# Comparing minibinder variants against protein adenylyltransferase

The target is protein adenylyltransferase.

Target sequence: MTERDEVLLVLKREVIGVKDRFGVKRIGLFGSVVRNEANHTSDLDILIEFDPATVSYQKYLDLEKFLQSLFTRPVEIVTTDGVSSYILPAISREVIWI

Starting binder sequence: MIKITKEEEEKTKEIIKEARKLTDFIYELPNPSLEQKKAAVKILEGAIKDLQEVLEYPNLSPETLYEGIINAAEAKRLKRKLEKEIKEAQ

In silico complex, binder last:
Amino acid sequence: MTERDEVLLVLKREVIGVKDRFGVKRIGLFGSVVRNEANHTSDLDILIEFDPATVSYQKYLDLEKFLQSLFTRPVEIVTTDGVSSYILPAISREVIWI
Amino acid sequence: MIKITKEEEEKTKEIIKEARKLTDFIYELPNPSLEQKKAAVKILEGAIKDLQEVLEYPNLSPETLYEGIINAAEAKRLKRKLEKEIKEAQ
Repeated sequence: MTERDEVLLVLKREVIGVKDRFGVKRIGLFGSVVRNEANHTSDLDILIEFDPATVSYQKYLDLEKFLQSLFTRPVEIVTTDGVSSYILPAISREVIWI
Repeated sequence: MIKITKEEEEKTKEIIKEARKLTDFIYELPNPSLEQKKAAVKILEGAIKDLQEVLEYPNLSPETLYEGIINAAEAKRLKRKLEKEIKEAQ
């Protein structure tokens, strides 16, 4: 089982809870892990689409802590609406939505 | 207190606007020096602190709250990127 597959398995196990607890509409994986170019020090790049009707600042902070608790490597959260338009197209081409 | 809530909403919108301006300015820096990166981190720390304080207001409109959250997330991400670059350069 590849590292990408292991990360996807964890995220798929948690996705319903993430959406329910943290005001998340969608969660996806992108970056070097999806491309199978990661080593053990690579960040995990996670794309989050928040539900504007239910998200709060505390939920955002709790989401960061929760996702980091799932993995030993650094987790970087990117939001669909806050991310630079320069990098969004590349992310959209490779993202695996959970 | 409707007047206080409206003032909080207006204050929050201004802080969001200033944080976005600062983030955009930092993105526009061509090949920033180590000292410019350190200064940018300090600027972002201030913007993040300002956002954190106003995002706790209990009566922000959903739209203003959402805009604040996504701007805070982007400011934090940029700050961490710069901090990593500073650490790698030292």

All structures and binding outcomes here are computer predictions, not measurements.

## 1. K76M and R77E

On binder helix 3, Lys76 forms a salt bridge with target Glu64, and Arg77 rests against target Val78. What do K76M and R77E do together?

The variant is a far poorer predicted binder than the start and has no reliable placement on the target. Losing a salt bridge and reversing a charge near an acidic surface could both hurt, but their effects cannot be separated. Neither mutation is kept.

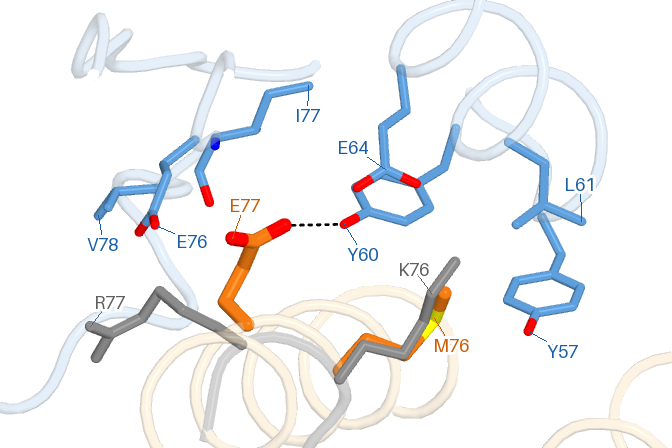
K76M and R77E near target Glu64, Glu76 and Val78, with old side chains in gray, new ones in orange and target residues in blue. Dashes in these pictures mark polar contacts in a single prediction; the text follows the consensus of the predictions, so the two can differ.

## 2. Y66K

Tyr66, on binder helix 3, touches target Pro52, Val55 and Asp81 and hydrogen-bonds to that aspartate. How does Y66K fare?

It ranks worse than the start, and its position on the target is uncertain. Although lysine could in principle pair with Asp81, its thin, flexible chain is probably a poor substitute for a broad ring against these loops.

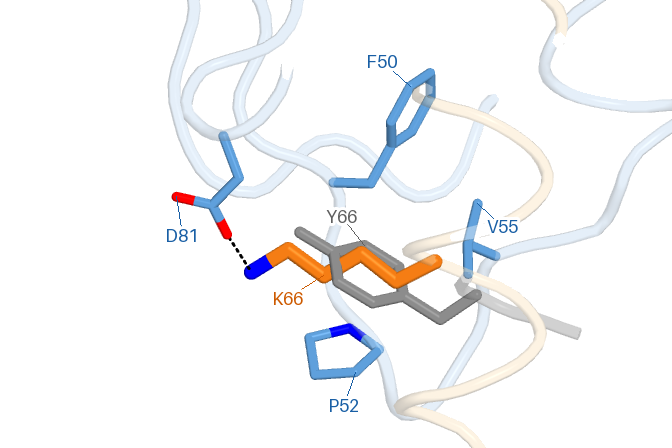
Y66K among target Phe50, Pro52, Val55 and Asp81.

## 3. I70K

Ile70, on binder helix 3, lies against the target loop at Asp81 and Gly82. What happens when I70K puts a positive charge there?

This variant is predicted to bind worse than the start. Lys70 only grazes target Thr79. The hydrogen bonds from binder Gln52 to target Tyr57 and from binder Tyr66 to target Asp81 disappear, as does binder Ile69's contact with target Val55. The long, charged chain seems to fit poorly and unsettle other contacts.

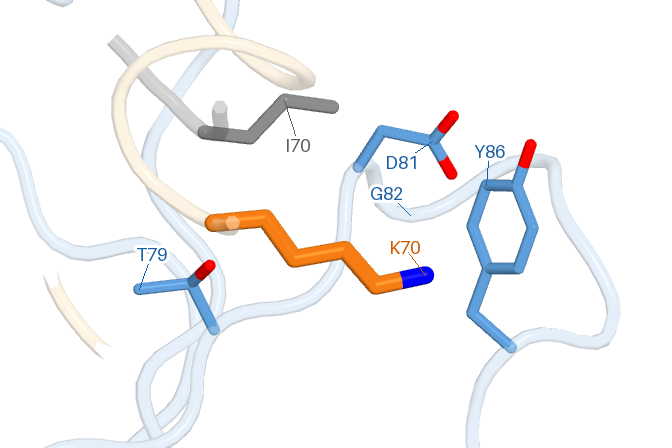
I70K beside target Thr79, Asp81 and Gly82.

## 4. Q52I and Y66L

Gln52, on binder helix 2, hydrogen-bonds to target Tyr57, while binder Tyr66 meets target Pro52, Val55 and Asp81. What follows from making both aliphatic with Q52I and Y66L?

The pair ranks worse than the start. Ile52 packs against Tyr57, and Leu66 touches target Phe50 and Pro52 but no longer Val55 or Asp81. Binder Arg80 also loses its salt bridge to target Glu64. The new nonpolar contacts apparently do not repay the lost polar ones, though neither mutation can be singled out.

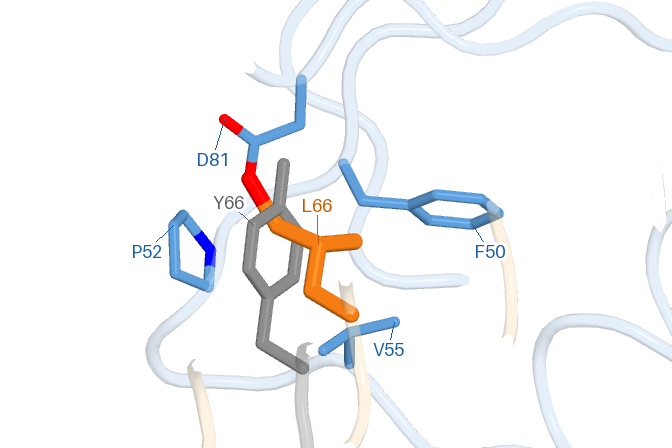
Y66L with target Phe50, Pro52, Val55 and Asp81.

## 5. L55K

Leu55, on binder helix 2, leans on target Tyr57. How does L55K compare with the start?

It is a poorer predicted binder. Lys55 hardly reaches Tyr57, and binder Gln52 loses its hydrogen bond to that residue. Binder Ile69 parts from target Val55, and binder Lys76 loses its salt bridge to target Glu64. A branched, nonpolar side chain probably suits the tyrosine ring better than one whose charged tip favors water.

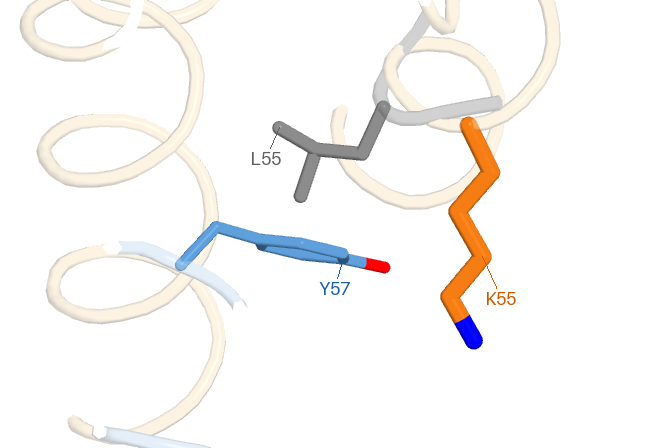
L55K beside target Tyr57, with the old binder laid onto the new pose.

## 6. I70N

Binder Ile70 contacts target Asp81 and Gly82. What does I70N, a polar but uncharged replacement, change?

The variant ranks about level with the start, which remains the best design so far. Asn70 hydrogen-bonds to target Thr79 and the backbone of Asp81, and binder Tyr27 and Glu28 gain contacts with target Tyr86. However, binder Gln52 and Tyr66 lose their hydrogen bonds to the target. Gains and losses appear to cancel, suggesting that position 70 need not be hydrophobic.

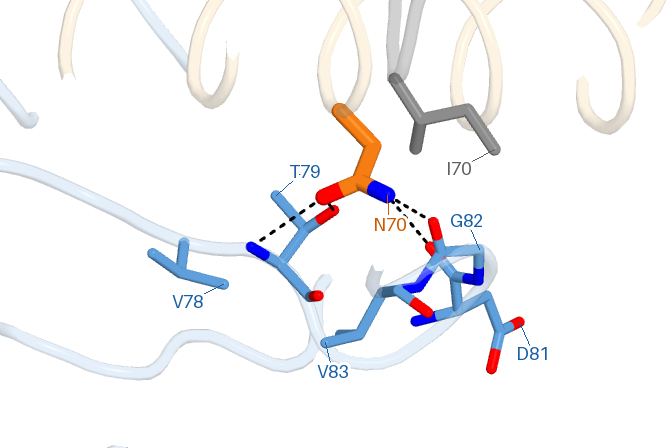
I70N near target Thr79, Asp81 and Gly82.

## 7. L65Q

Leu65, on binder helix 3, makes only glancing contact with target Val55. What is the effect of L65Q?

The variant is predicted to bind far better and becomes the best design so far. Gln65 lies against target Ser56 and hydrogen-bonds to the backbone of target Tyr57. Further along, binder Glu74 gains contact with target Val83 and a hydrogen bond to the backbone of target Ser84, while binder Gln52 loses its bond to Tyr57. The amide likely helps by engaging a backbone group to which leucine cannot hydrogen-bond.

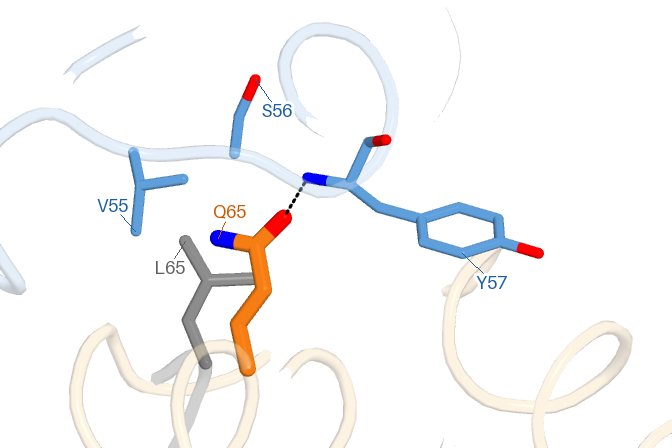
L65Q alongside target Val55, Ser56 and Tyr57.

## 8. I43D and P62E

Neither Ile43 on binder helix 2 nor Pro62 on helix 3 touches the target consistently. What happens when I43D and P62E are added to L65Q?

The combination ranks better, and both mutations are carried forward. Glu62 now meets target Pro52 and Ala53, whereas Asp43 has no lasting contact. Binder Gln52 regains its hydrogen bond to target Tyr57 and binder Lys76 reaches target Tyr60, but binder Gln65 and Glu74 lose their bonds to the target backbone. Glu62 may extend the interface, though an indirect effect of Asp43 cannot be excluded.

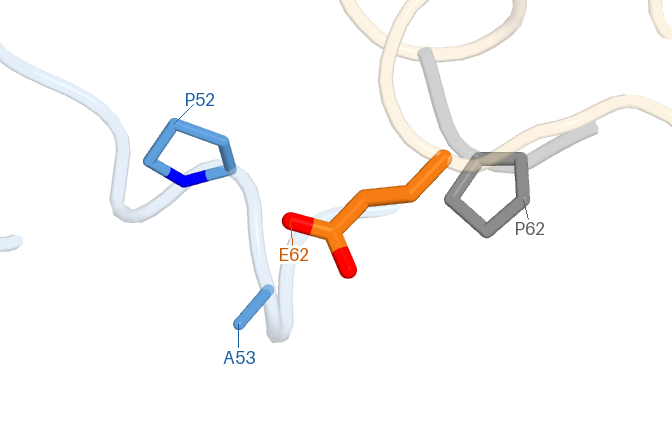
P62E next to target Pro52 and Ala53.

## 9. Y66G

Binder Tyr66 still touches target Pro52 and Val55 and hydrogen-bonds to target Asp81. How does the design respond to Y66G?

It ranks far worse than the best design so far, with no dependable pose. Glycine offers neither ring nor hydroxyl and tends to destabilize helices. Together with the lysine result, this suggests that the tyrosine is an anchor.

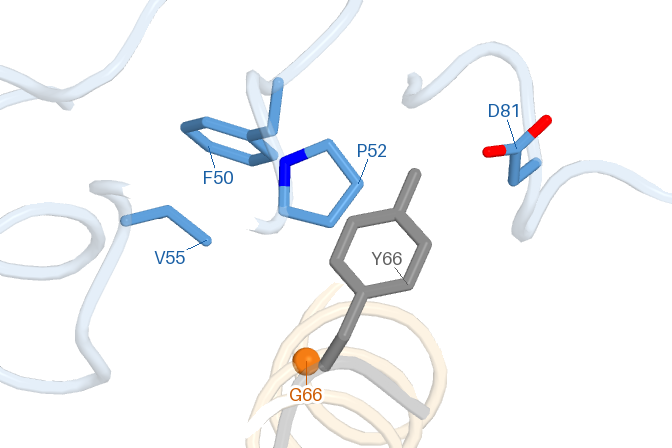
Y66G laid onto the earlier design's pose, near target Phe50, Pro52, Val55 and Asp81.

## 10. E28L and L55K

In the best design so far, Glu28 on binder helix 1 touches and hydrogen-bonds to target Tyr86, and binder Leu55 contacts target Tyr57. What comes of combining E28L and L55K?

The result is a far poorer predicted binder that cannot be placed with confidence. Leucine cannot supply the hydrogen bond to Tyr86, and L55K ranks worse by itself in the starting design. Disturbing both tyrosine contacts may compound the cost, but the share due to E28L is unknown.

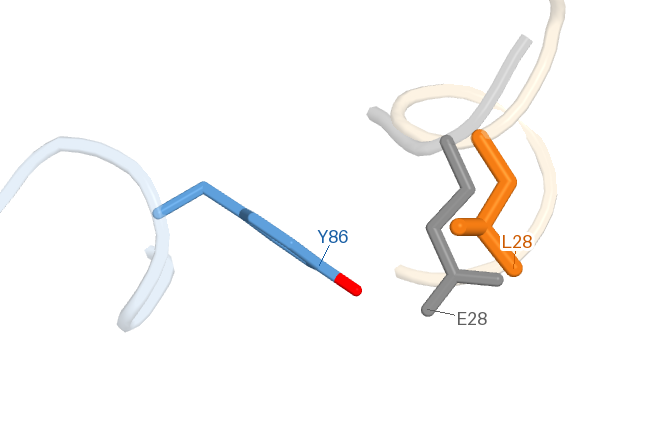
E28L beside target Tyr86, with the variant laid onto the earlier design's pose.

## 11. E74D

Glu74, on binder helix 3, sits against target Gly82. What does E74D do by keeping the charge on a shorter chain?

This variant is predicted to bind far worse. Asp74 scarcely meets Gly82, and binder Glu28 stops packing against target Tyr86. Reach seems to matter at this loop, since the charge alone does not preserve the contact.

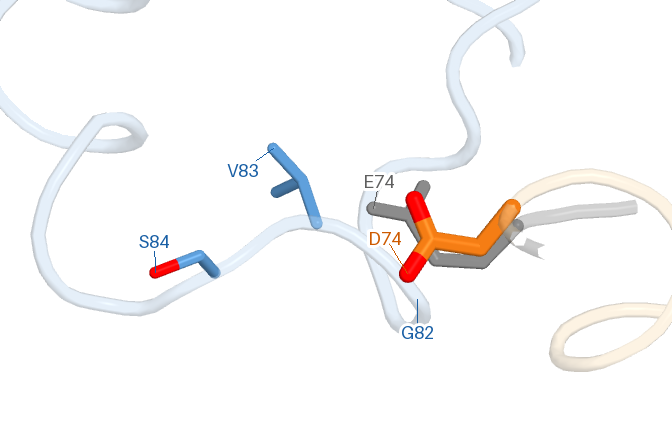
E74D near target Gly82, Val83 and Ser84.

## 12. E74F

How does E74F fare, with an aromatic ring where binder Glu74 touches target Gly82?

It ranks far worse than the best design so far. Phe74 only brushes Gly82. Binder Tyr27 and Glu28 lose their packing against target Ser84 and Tyr86, respectively, although binder Arg77 gains a salt bridge with target Asp45. The loop's backbone may favor glutamate's combination of length, flexibility and polarity, which neither aspartate nor phenylalanine provides.

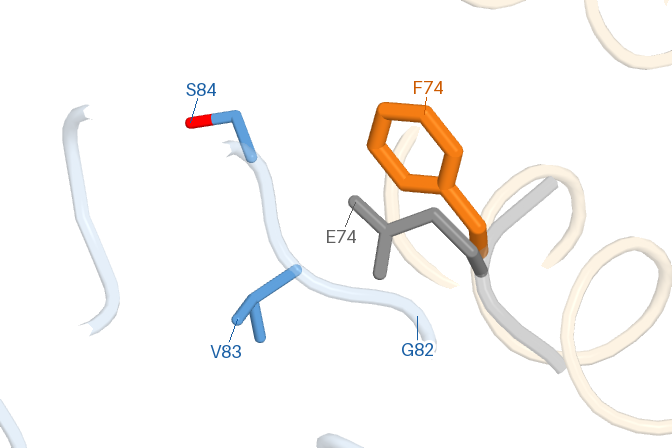
E74F with target Gly82, Val83 and Ser84.

## 13. A73E

Ala73, on binder helix 3, rests on target Tyr60. What happens with the longer, acidic side chain of A73E?

The variant is a far poorer predicted binder, and no trustworthy pose emerges. A plausible reason is that glutamate brings a charge into a closely packed spot, near the like charge of target Glu64.

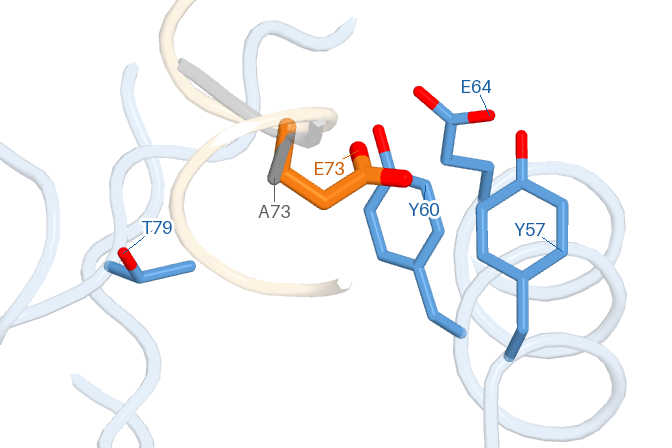
A73E laid onto the earlier design's pose, among target Tyr57, Tyr60, Glu64 and Thr79.

## 14. A73V

What does the small, branched side chain of A73V do where binder Ala73 meets target Tyr60?

Predicted binding is about the same, so alanine stays. Val73 keeps the Tyr60 contact and adds target Ile77 and Thr79, but binder Ile69 loses touch with Tyr60. There seems to be room for valine, with the new packing offset by the loss nearby.

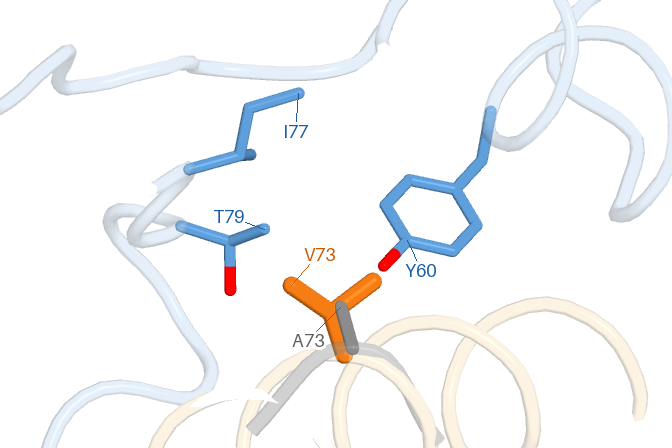
A73V against target Tyr60, Ile77 and Thr79.

## 15. A73W

Binder Ala73 touches target Tyr60 with just a methyl group. How does the broad ring system of A73W compare?

It is predicted to bind far worse and has no well-defined position on the target. Given that valine is tolerated, size is the likely problem: tryptophan may keep helix 3 from settling against the surface.

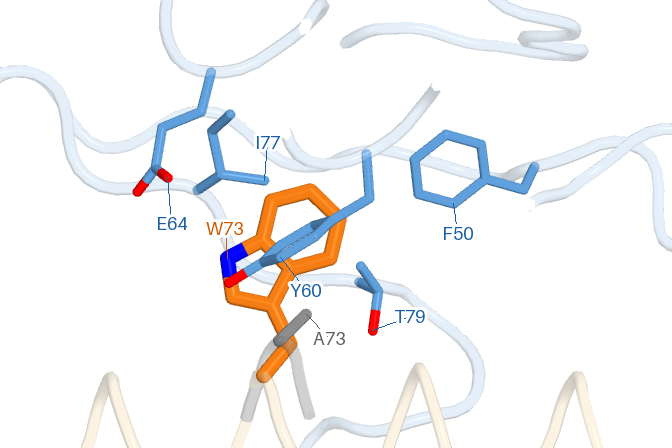
A73W near target Phe50, Tyr60, Glu64, Ile77 and Thr79.

## 16. R80M

In the best design so far, Arg80 on binder helix 3 forms a salt bridge with target Glu76. What does the uncharged replacement R80M do?

The variant ranks worse. Met80 makes only slight contact with target Val75, while binder Arg77 now packs against target Glu76. That packing apparently cannot make up for the missing charge pair.

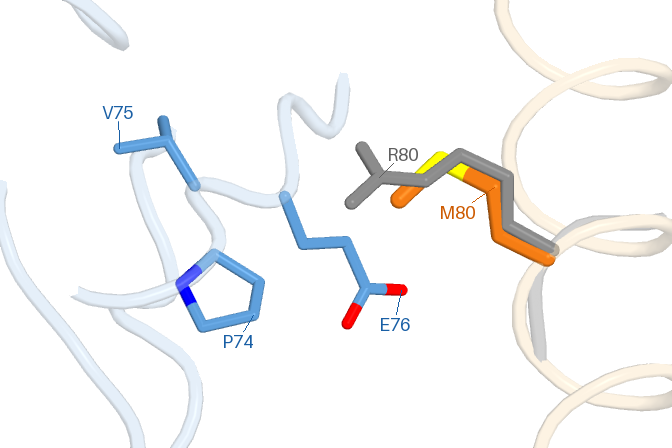
R80M beside target Pro74, Val75 and Glu76.

## 17. A73I

How does A73I rank, placing isoleucine at binder Ala73's contact with target Tyr60?

It ranks roughly even with the best design so far and is not kept. Ile73 touches target Phe50, Tyr60 and Thr79. Binder Ala72 gains contact with target Tyr57, and binder Arg77 forms a salt bridge with target Glu76. In exchange, binder Leu55 and Ile69 part from Tyr57 and Tyr60, respectively. As with valine, the extra bulk seems to redistribute contacts without a net benefit.

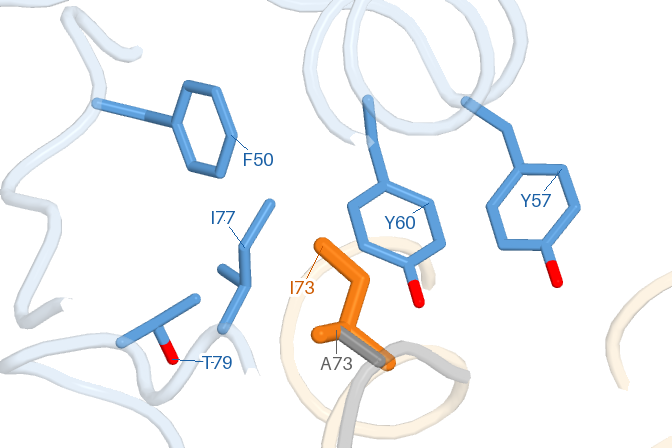
A73I among target Phe50, Tyr57, Tyr60, Ile77 and Thr79.

## 18. A72L

Ala72, on binder helix 3, only skims target Tyr57. What does the larger side chain of A72L change?

The variant is a better predicted binder and becomes the best design so far. Leu72 packs against Tyr57, probably covering ring surface that alanine leaves open. Binder Gln65 regains its contact with target Ser56 and its hydrogen bond to the Tyr57 backbone, and binder Tyr66 reaches target Phe50. These gains appear to outweigh binder Gln52 leaving Tyr57 and binder Glu62 leaving target Pro52.

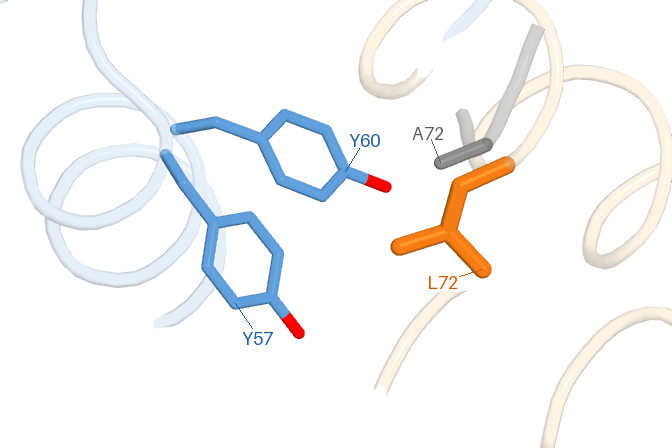
A72L next to target Tyr57 and Tyr60.

## 19. R20K

Arg20, on binder helix 1, hydrogen-bonds to the backbone of target Gly82. What is the effect of R20K, which keeps the positive charge?

The ranking is essentially unchanged, and arginine stays. Lys20 has no persistent contact with the target, so the arginine's hydrogen bond probably contributes little.

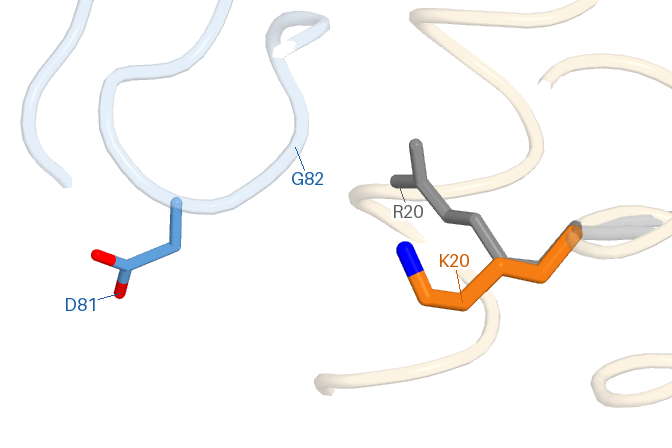
R20K near target Asp81 and Gly82.

## The best design overall

Variant 18 is the best of the series. It carries I43D, P62E, L65Q and A72L, has a confidently modelled interface, and is predicted to bind far better than the start.

Final binder sequence: MIKITKEEEEKTKEIIKEARKLTDFIYELPNPSLEQKKAAVKDLEGAIKDLQEVLEYPNLSEETQYEGIINLAEAKRLKRKLEKEIKEAQ

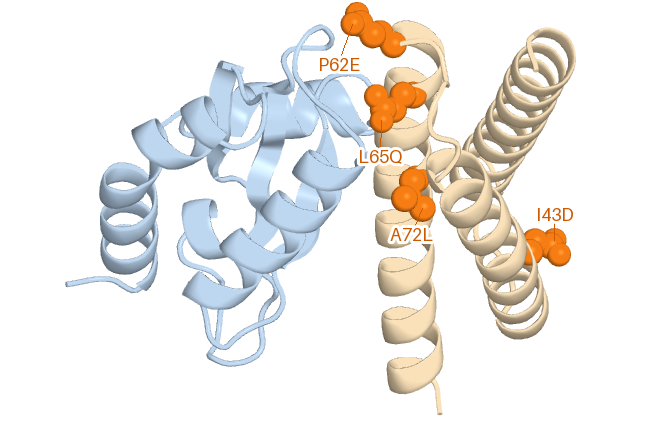
The whole final complex, with the target in pale blue, the binder in pale orange and side chains that differ from the start as orange spheres.

## What this target wants from a binder

The predictions favor an interface carried mainly by binder helix 3, with nonpolar side chains around target Tyr57 and Tyr60. Binder Leu55, Ile69 and Leu72 surround Tyr57, while Ile69 and Ala73 meet Tyr60. Position 73 accepts alanine, valine or isoleucine about equally.

Along the neighboring target loops, they favor well-placed polar groups on the binder: glutamine at 65 for the Tyr57 backbone, tyrosine at 66 for both packing and a hydrogen bond to Asp81, and glutamate at 74 to reach Gly82 and Val83. Either isoleucine or asparagine serves at 70. From helix 1, binder Tyr27 and Glu28 add contacts with target Tyr86, though neither is tested alone. Binder Asp43 and Glu62 are supported only as a pair.

Opposite the target's acidic residues, the predictions favor positive charge. In the final design, binder Lys76, Arg77 and Arg80 pair with target Glu64, Asp45 and Glu76, respectively, although only Arg80 is tested by itself.

They disfavor lysine at binder positions 55 and 70, glutamate or tryptophan at 73, and aspartate or phenylalanine at 74. They also argue against giving up the binder's Tyr66 or stripping positive charge from the target-facing side of helix 3.